# Mutating a minibinder against a CBS domain-containing protein

The target is a CBS domain-containing protein from Methanosarcinales.

Target sequence: MPENYSDIFIRDIMTQDVIAVHEDDPVEHIFELFDKYHFNTYPVVNNEGKLTGIIDQDIMLEIIMFHRIPCTKHTHMAAVRSLGESAREIMIPHPVTISPDENLHDAADMMLKHHINRVCVVENDKLVGIISKKNIISEVYKRKEVE

Starting binder: HSEEEIKRGEVEVYERFLKNFGKYILKFMEEGELDKEDVQGALEFLKRFFQHVEKKYGYELFPESMRRLYEKLKDKDEIEEEELYRLLKRFVNQ

The predicted pose of the binder on its target:
């Protein structure tokens, strides 16, 4: 039977054990996360657990590849140093977020509209989870099997 | 969040990188460490970086700081150190 997805809340399907970085974490930690895990993005939080940004692997790669373009000594040195030292310096500020009180359809619409695979779930300014296309697809498949 | 707002947030990463780049180039200038090749190398780096961001996001999504600098640099084949210094000094302080 078709389901009304307005009754499936993000809190019920989201990943709660979020792998995130602190905004003051060194860039080396971010490289370690990309090596250890296969996510394209990581949330960035402050000491209060507030979501302050996201790290995007594709943007980081683009900037890193620009380190290799300059052929002169001081231009190269400047480019290498300009990536920054901490997550705060390489994060995208003001990331797209969603509330755990919104439904599966709202999350899917946001992901499709903005061409994003993962959305940070925020409640009272705090990062409480991540919702992904995989979470949504898995839930829809689960309900289709019950029919 | 609109699609435009999301993309403007992404462009801020590139703006921060460019401002850091400008700060290091200015530091080298103030220390007397840049030769003519470094100055032209910085111009070429900036132009290629701006062209990349423009191709990906479009000029209309540039923050005003990036637009002002790009308009001054985009048509230059070469630049004098004093001019690049003034342009970068203004850019990093916006």
């Amino acid at each position: 039977m078709p389901e009304n997805y307005s009754d499936i809340f993000i809190r019920d399907i989201m990943t709660q054990d979020v792998i995130a970085v602190h905004e003051d974490d060194p860039v080396e930690h971010i490289f370690e996360l990309f090596d250890k895990y296969h996510f394209n993005t990581y949330p960035v939080v402050n000491n209060e657990g507030k979501l302050t940004g996201i790290i995007d692997q594709d943007i980081m790669l683009e900037i890193i590849m620009f380190h290799r373009i300059p052929c002169t000594k001081h231009t190269h040195m400047a480019a290498v140093r300009s990536l920054g030292e901490s997550a705060r310096e390489i994060m995208i500020p003001h990331p797209v977020t969603i509330s755990p009180d919104e439904n599966l359809h709202d999350a899917a619409d946001m992901m499709l509209k903005h061409h994003i695979n993962r959305v940070c779930v925020v409640e009272n300014d705090k990062l409480v989870g991540i919702i992904s296309k995989k979470n949504i697809i898995s839930e829809v498949y689960k309900r289709k099997e019950v029919e | 969040h609109s699609e435009e707002e999301i993309k403007r947030g992404e462009v801020e990463v590139y703006e921060r990188f460019l401002k850091n780049f400008g700060k290091y180039i200015l530091k080298f200038m103030e220390e007397g460490e840049l030769d003519k090749e470094d100055v032209q190398g910085a111009l070429e780096f900036l132009k290629r970086f701006f062209q990349h961001v423009e191709k990906k996001y479009g000029y209309e999504l540039f923050p005003e700081s990036m637009r002002r600098l790009y308009e001054k640099l985009k048509d230059k084949d070469e630049i004098e150190e004093e001019e690049l210094y003034r342009l970068l000094k203004r850019f990093v302080n916006q």

All structures and changes in binding described here are computed, not measured.

## Round 1: p.Glu12Asp, p.Phe17Leu, p.Phe28His, p.Glu33Ala

These mutations severely compromise predicted affinity. In the template, the best design so far, binder Glu12 touches target Pro93, Phe17 nestles among target Ile63, Ala79 and Leu83, and Phe28 and Glu33 meet target His74. The variant cannot be placed reliably, so its contacts are unknown.

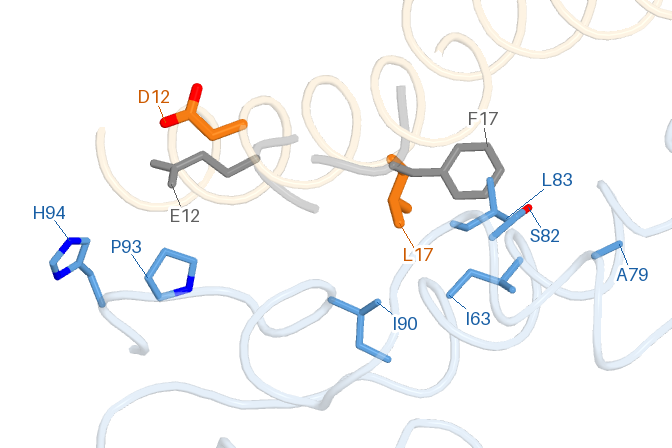
Binder p.Phe17Leu and p.Glu12Asp near target Ile63, Leu83 and Pro93, with old side chains gray, new ones orange and target residues blue. Here and below, any dashes link polar atoms that lie close in one sampled model; the description keeps to bonds found in a majority of the models.

## Round 2: p.Ser2Arg, p.Glu3Ile, p.Tyr24Arg, p.Glu33Leu

This variant is a weaker predicted binder than the template. Binder Arg24 keeps the tyrosine's packing and adds a hydrogen bond to the backbone of target Arg81. However, Ile3 and Leu33 cannot supply the glutamates' hydrogen bonds to target His114 and His74, and binder His1 loses its hold. These losses may outweigh the gain.

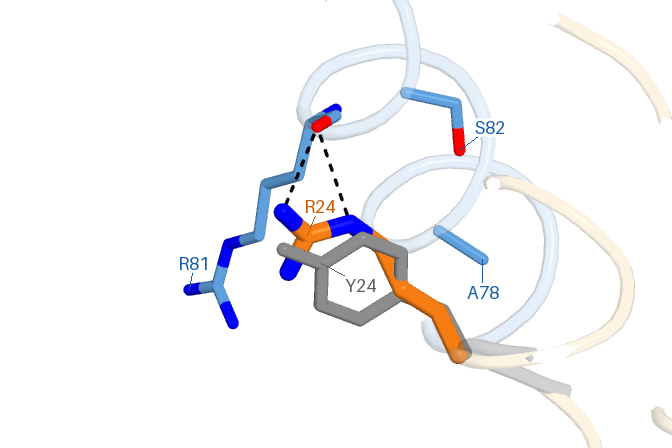
Binder p.Tyr24Arg beside target Ala78, Arg81 and Ser82.

## Round 3: p.Glu3Lys, p.Asn20Asp

The pair is a probable improvement on the target. The mutated residues do not explain why: binder Lys3 only grazes target His114, while Asp20 gives up a hydrogen bond to the backbone of target Ser82 and sits near the like-charged target Glu89. Binder Arg16 does find new backbone partners in target Ser82 and Leu83, leaving Met91. Both mutations enter the template.

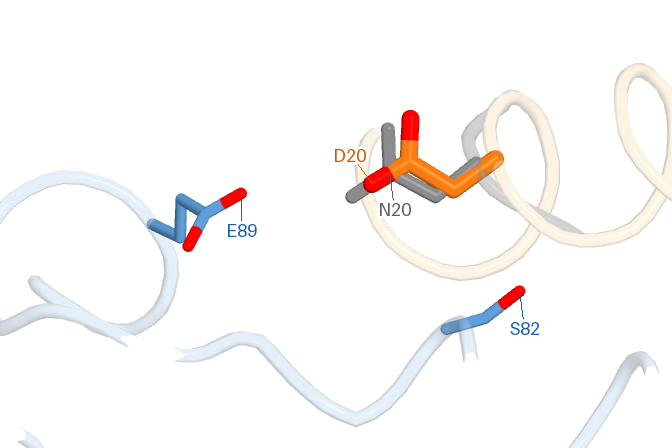
Binder p.Asn20Asp beside target Ser82 and Glu89.

## Round 4: p.Tyr14Leu, p.Arg16Lys, p.Phe28Val, p.Leu34Met

These mutations sharply reduce modelled affinity, leaving no dependable pose. In the template, binder Tyr14 covers target Ile59, Ile63 and Phe66 and hydrogen-bonds to target Glu62, a bond leucine cannot make. The other mutations alter residues that contact the target backbone or its His74, so the blame cannot be assigned.

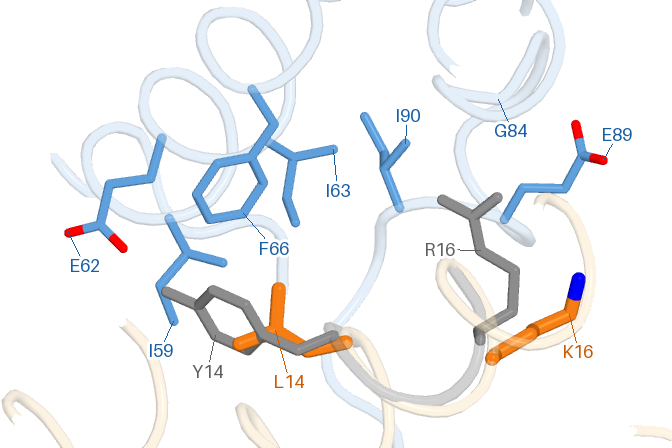
Binder p.Tyr14Leu and p.Arg16Lys, laid onto the template's pose, near target Ile59, Glu62 and Glu89.

## Round 5: p.Lys3Leu, p.Leu34Arg, p.Phe45Ile

This variant is expected to bind far more weakly than the template, and its placement is uncertain. Binder Phe45 had spanned target Phe66, Ile69, Thr75 and Ala79, which may be too wide a surface for isoleucine. Arg34 also introduces charge where leucine lay against target His74.

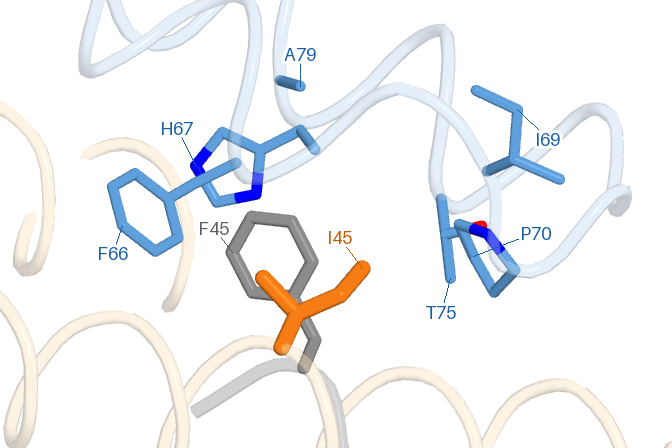
Binder p.Phe45Ile near target Phe66, Ile69 and Ala79.

## Round 6: p.Arg16Glu, p.Phe17Thr, p.Glu33Met, p.Asp38Phe

The probable result is a large impairment, again without a trustworthy pose. Threonine offers little of binder Phe17's hydrophobic surface, and phenylalanine cannot reproduce Asp38's side-chain hydrogen bonds to target Thr72 and His74. Glu16 could also repel target Glu89.

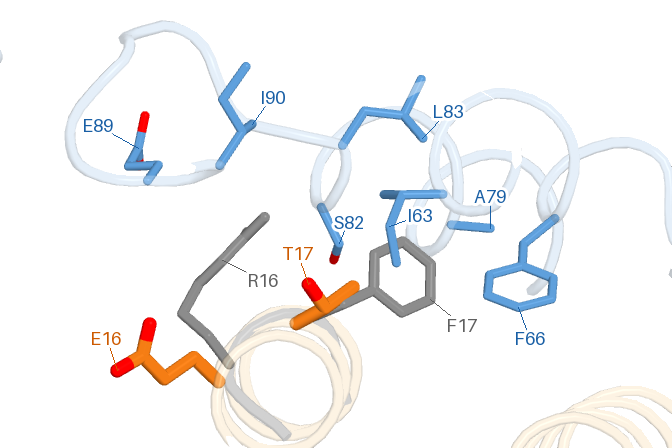
Binder p.Phe17Thr and p.Arg16Glu, laid onto the template's pose, near target Ile63, Leu83 and Glu89.

## Round 7: p.Phe17Tyr, p.Asp20Asn, p.Arg48Glu

These mutations boost predicted affinity. Binder Tyr17 preserves the ring's packing and adds a hydrogen bond to the backbone of target Ala79. Restoring Asn20 recovers the bond to target Ser82 and removes the charge near target Glu89, while Glu48 still touches target Ile69. Either bond may help, though neither is tested alone. All three mutations join the template.

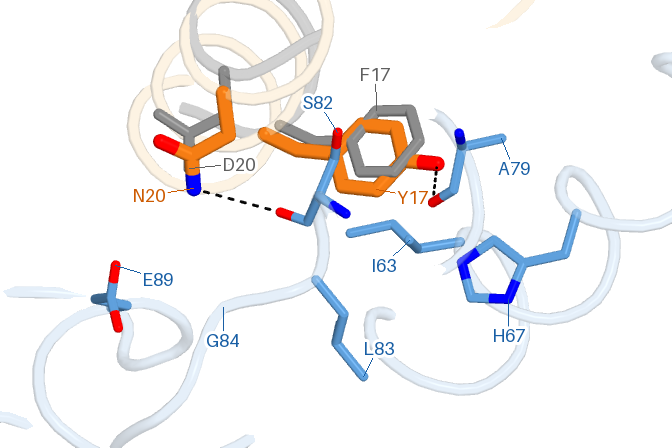
Binder p.Phe17Tyr and p.Asp20Asn near target Ala79, Ser82 and Glu89.

## Round 8: p.Glu15Arg, p.Arg16Asn, p.Gly41Asp, p.Phe49Met

This variant is a stronger predicted binder than the template. Binder Gly41 hardly reached the target, whereas Asp41 fits against the target's Pro70–Thr72 loop and hydrogen-bonds to Cys71 and Thr72. A carboxylate suits exposed backbone amides and a threonine hydroxyl, making this the likeliest source of the gain. Binder Arg15 makes no lasting contact, Asn16 gives up arginine's backbone bonds, and Met49 keeps target Phe66 but loses Ile63. All four are carried forward.

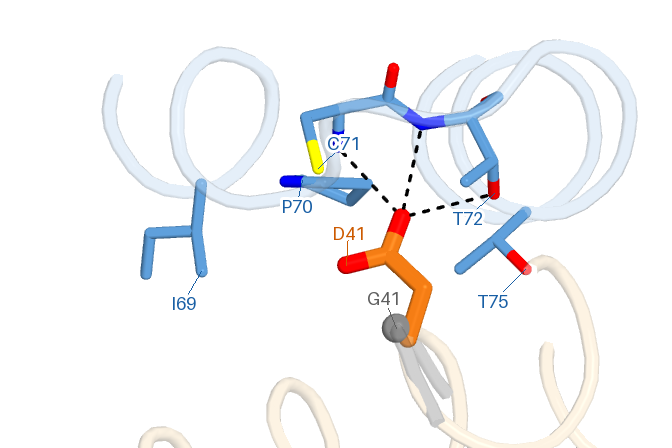
Binder p.Gly41Asp against target Pro70, Cys71, Thr72 and Thr75.

## Round 9: p.Glu33Gln, p.Asp38Trp, p.Asp41Asn

A large impairment is probable. Binder Trp38 merely brushes target Thr72 and His74, where aspartate was hydrogen-bonded, and Gln33 drifts off target His74. Asn41, although similar to aspartate in shape, retains only packing on target Cys71. This stretch of the target appears to prefer small acidic partners.

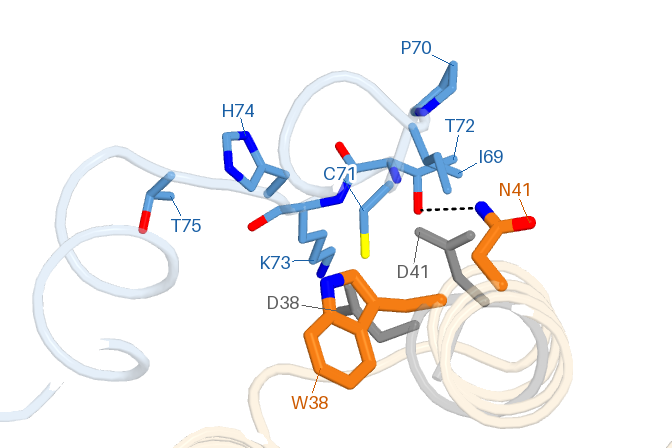
Binder p.Asp41Asn and p.Asp38Trp beside target Cys71, Thr72 and His74.

## Round 10: p.Ile6Leu, p.Val13Phe, p.Asp38Val

These mutations greatly compromise computed affinity. Binder Leu6 keeps isoleucine's partners, target Val96 and His114, and Phe13 extends valine's hydrophobic contacts to target Ile63. Val38 still touches target Thr72 and His74 but forms none of aspartate's hydrogen bonds, a plausible cause of the decline.

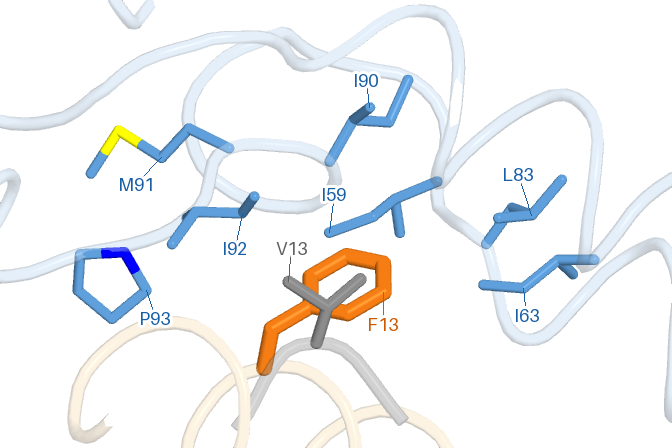
Binder p.Val13Phe among target Ile59, Ile63, Ile90 and Ile92.

## Round 11: p.Tyr17Phe, p.Glu37Thr, p.Ala42Ile, p.Phe45Met

This variant is a much weaker predicted binder than the template. Binder Phe17 loses the bond to target Ala79 and the contact with Leu83. Met45 holds only target Phe66, where the ring also reached Ile69, Pro70 and Ala79. Binder positions 37 and 42 remain peripheral, so the changes at 17 and 45 are the likelier causes.

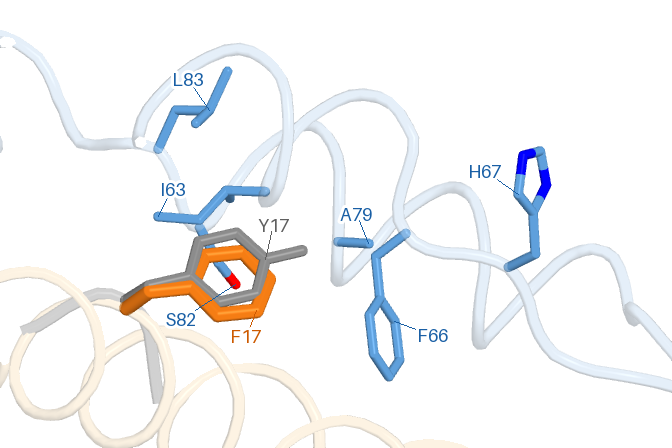
Binder p.Tyr17Phe near target Ile63, Ala79 and Leu83.

## Round 12: p.Glu10Tyr, p.Tyr14Gln, p.Lys56Leu

The probable outcome is a steep loss of affinity. Binder Tyr10 gains a hydrogen bond to target Asp56. Gln14 keeps the bond to target Glu62 but loses Ile63, and Leu56 forfeits lysine's salt bridge with that same glutamate. The new bond apparently cannot repay the lost packing and charge pairing.

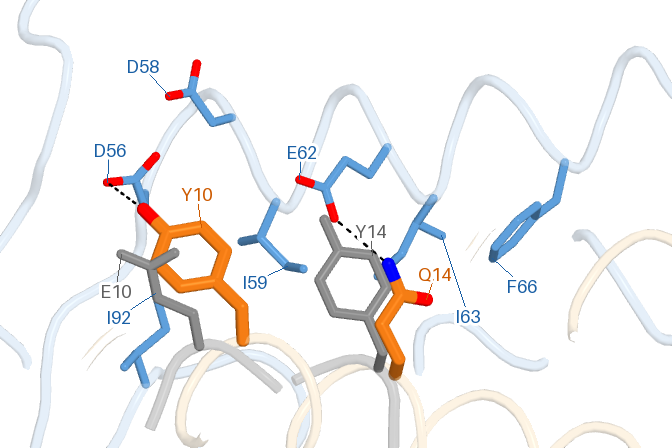
Binder p.Tyr14Gln and p.Glu10Tyr near target Asp56, Ile59, Glu62 and Ile63.

## Round 13: p.His1Arg, p.Tyr14Phe, p.Met49Lys

These mutations markedly lower predicted affinity. Binder Arg1 leaves target Val96 and His114, and Phe14 lacks the hydroxyl that bonded to target Glu62. Lys49 trades packing on target Phe66 for a bond to the backbone of target Ile63, placing a charge in greasy surroundings, which is probably costly.

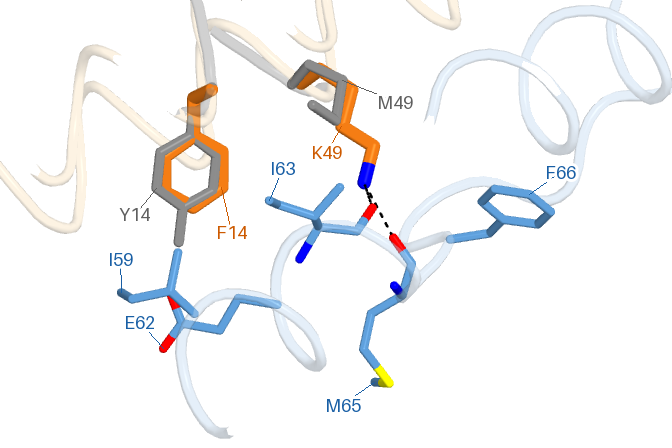
Binder p.Tyr14Phe and p.Met49Lys near target Glu62, Ile63 and Phe66.

## Round 14: p.Val13Ala, p.Glu37Asp, p.Phe45Tyr, p.Met49Lys

This variant is expected to bind much less well than the template. Binder Ala13 is too short to pack firmly on target Ile90 and Ile92, and Tyr45 shifts from target Phe66, Ile69 and Pro70 toward Thr75. Lys49 retains target Phe66 this time, and Asp37 stays marginal. Thinner hydrophobic coverage may account for the drop.

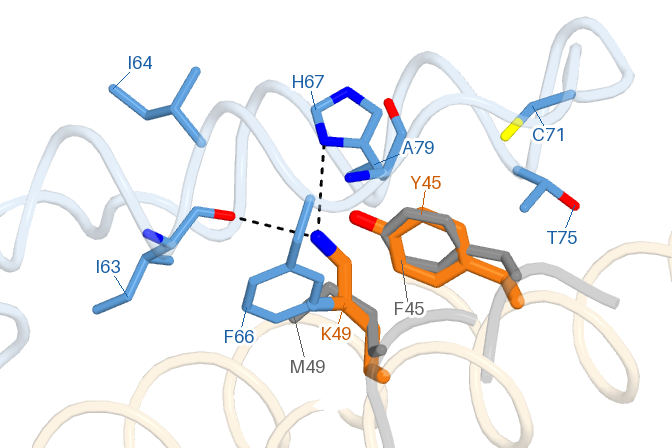
Binder p.Phe45Tyr and p.Met49Lys near target Ile63, Phe66, Thr75 and Ala79.

## Round 15: p.Tyr17Ala, p.Glu37Leu, p.Ala42Lys

A severe impairment is likely. Binder Ala17 no longer reaches target Ala79 or Leu83, and nearby binder Phe21 also loses contacts, suggesting that the tyrosine supports its neighbor. Leu37 makes no stable contact, and a new bond from Lys42 to target Thr75 does not rescue the variant.

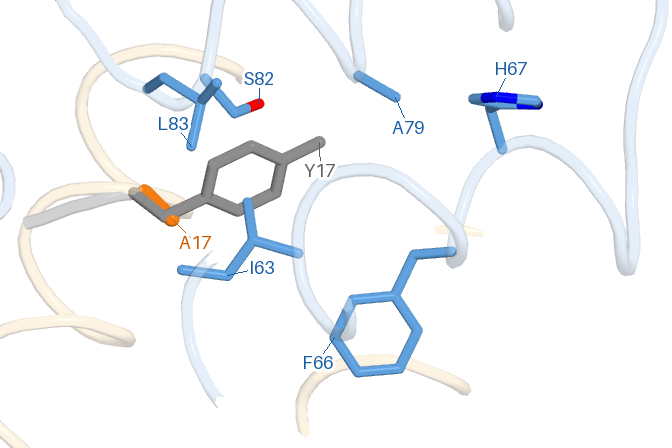
Binder p.Tyr17Ala near target Ile63, Ala79, Ser82 and Leu83.

## Round 16: p.Glu33Gln, p.Asp41Phe, p.His52Asn

These mutations heavily compromise modelled affinity. Binder Phe41 lies on the target's Pro70–Thr72 loop without aspartate's hydrogen bonds, and both Gln33 and the unchanged Asp38 lose bonds to target His74. Asn52 drops histidine's bond to target Glu62. Packing alone seems a poor substitute for these polar contacts.

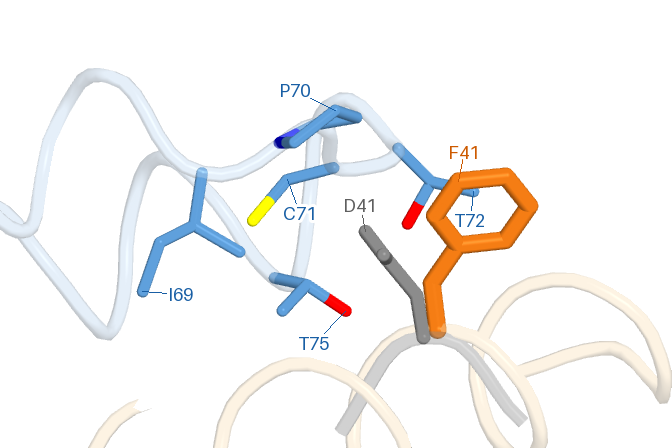
Binder p.Asp41Phe against target Pro70, Cys71 and Thr72.

## What the target wants from a binder

The round 8 template is the best design overall, predicted to bind far better than the start and with a confidently modelled interface. It carries p.Glu3Lys, p.Glu15Arg, p.Arg16Asn, p.Phe17Tyr, p.Gly41Asp, p.Arg48Glu and p.Phe49Met.

Final binder: HSKEEIKRGEVEVYRNYLKNFGKYILKFMEEGELDKEDVQDALEFLKEMFQHVEKKYGYELFPESMRRLYEKLKDKDEIEEEELYRLLKRFVNQ

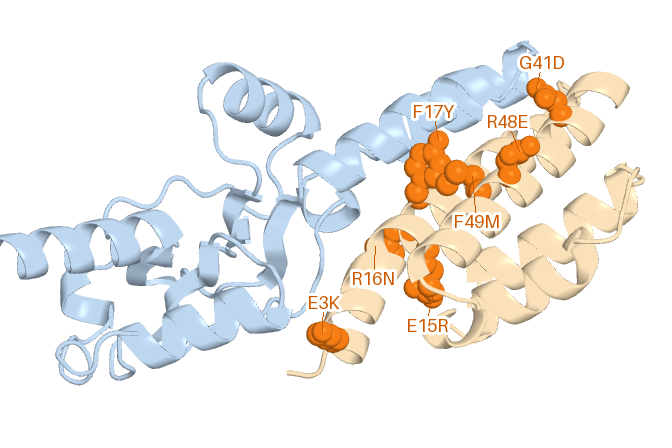
The final complex, with the target pale blue, the binder pale orange and side chains that differ from the start as orange spheres.

Because mutations always come in groups, each positional preference is an inference. On the binder's first helix, the predictions favor tyrosines at 14 and 17, which cover the hydrophobic surface around target Ile63 while bonding to target Glu62 and the Ala79 backbone. Binder Val13 packs beside them, and Phe21, Tyr24 and Phe28 extend the interface along the target's His74–Ser82 helix.

On the second helix, the predictions favor aspartates at 38 and 41 facing target Cys71–Thr75, Phe45 and an uncharged Met49 against target Phe66, and His52 and Lys56 as polar partners for target Glu62. They disfavor replacing those aspartates with hydrophobic residues, shrinking the aromatic side chains at 14, 17 and 45, or putting lysine at 49.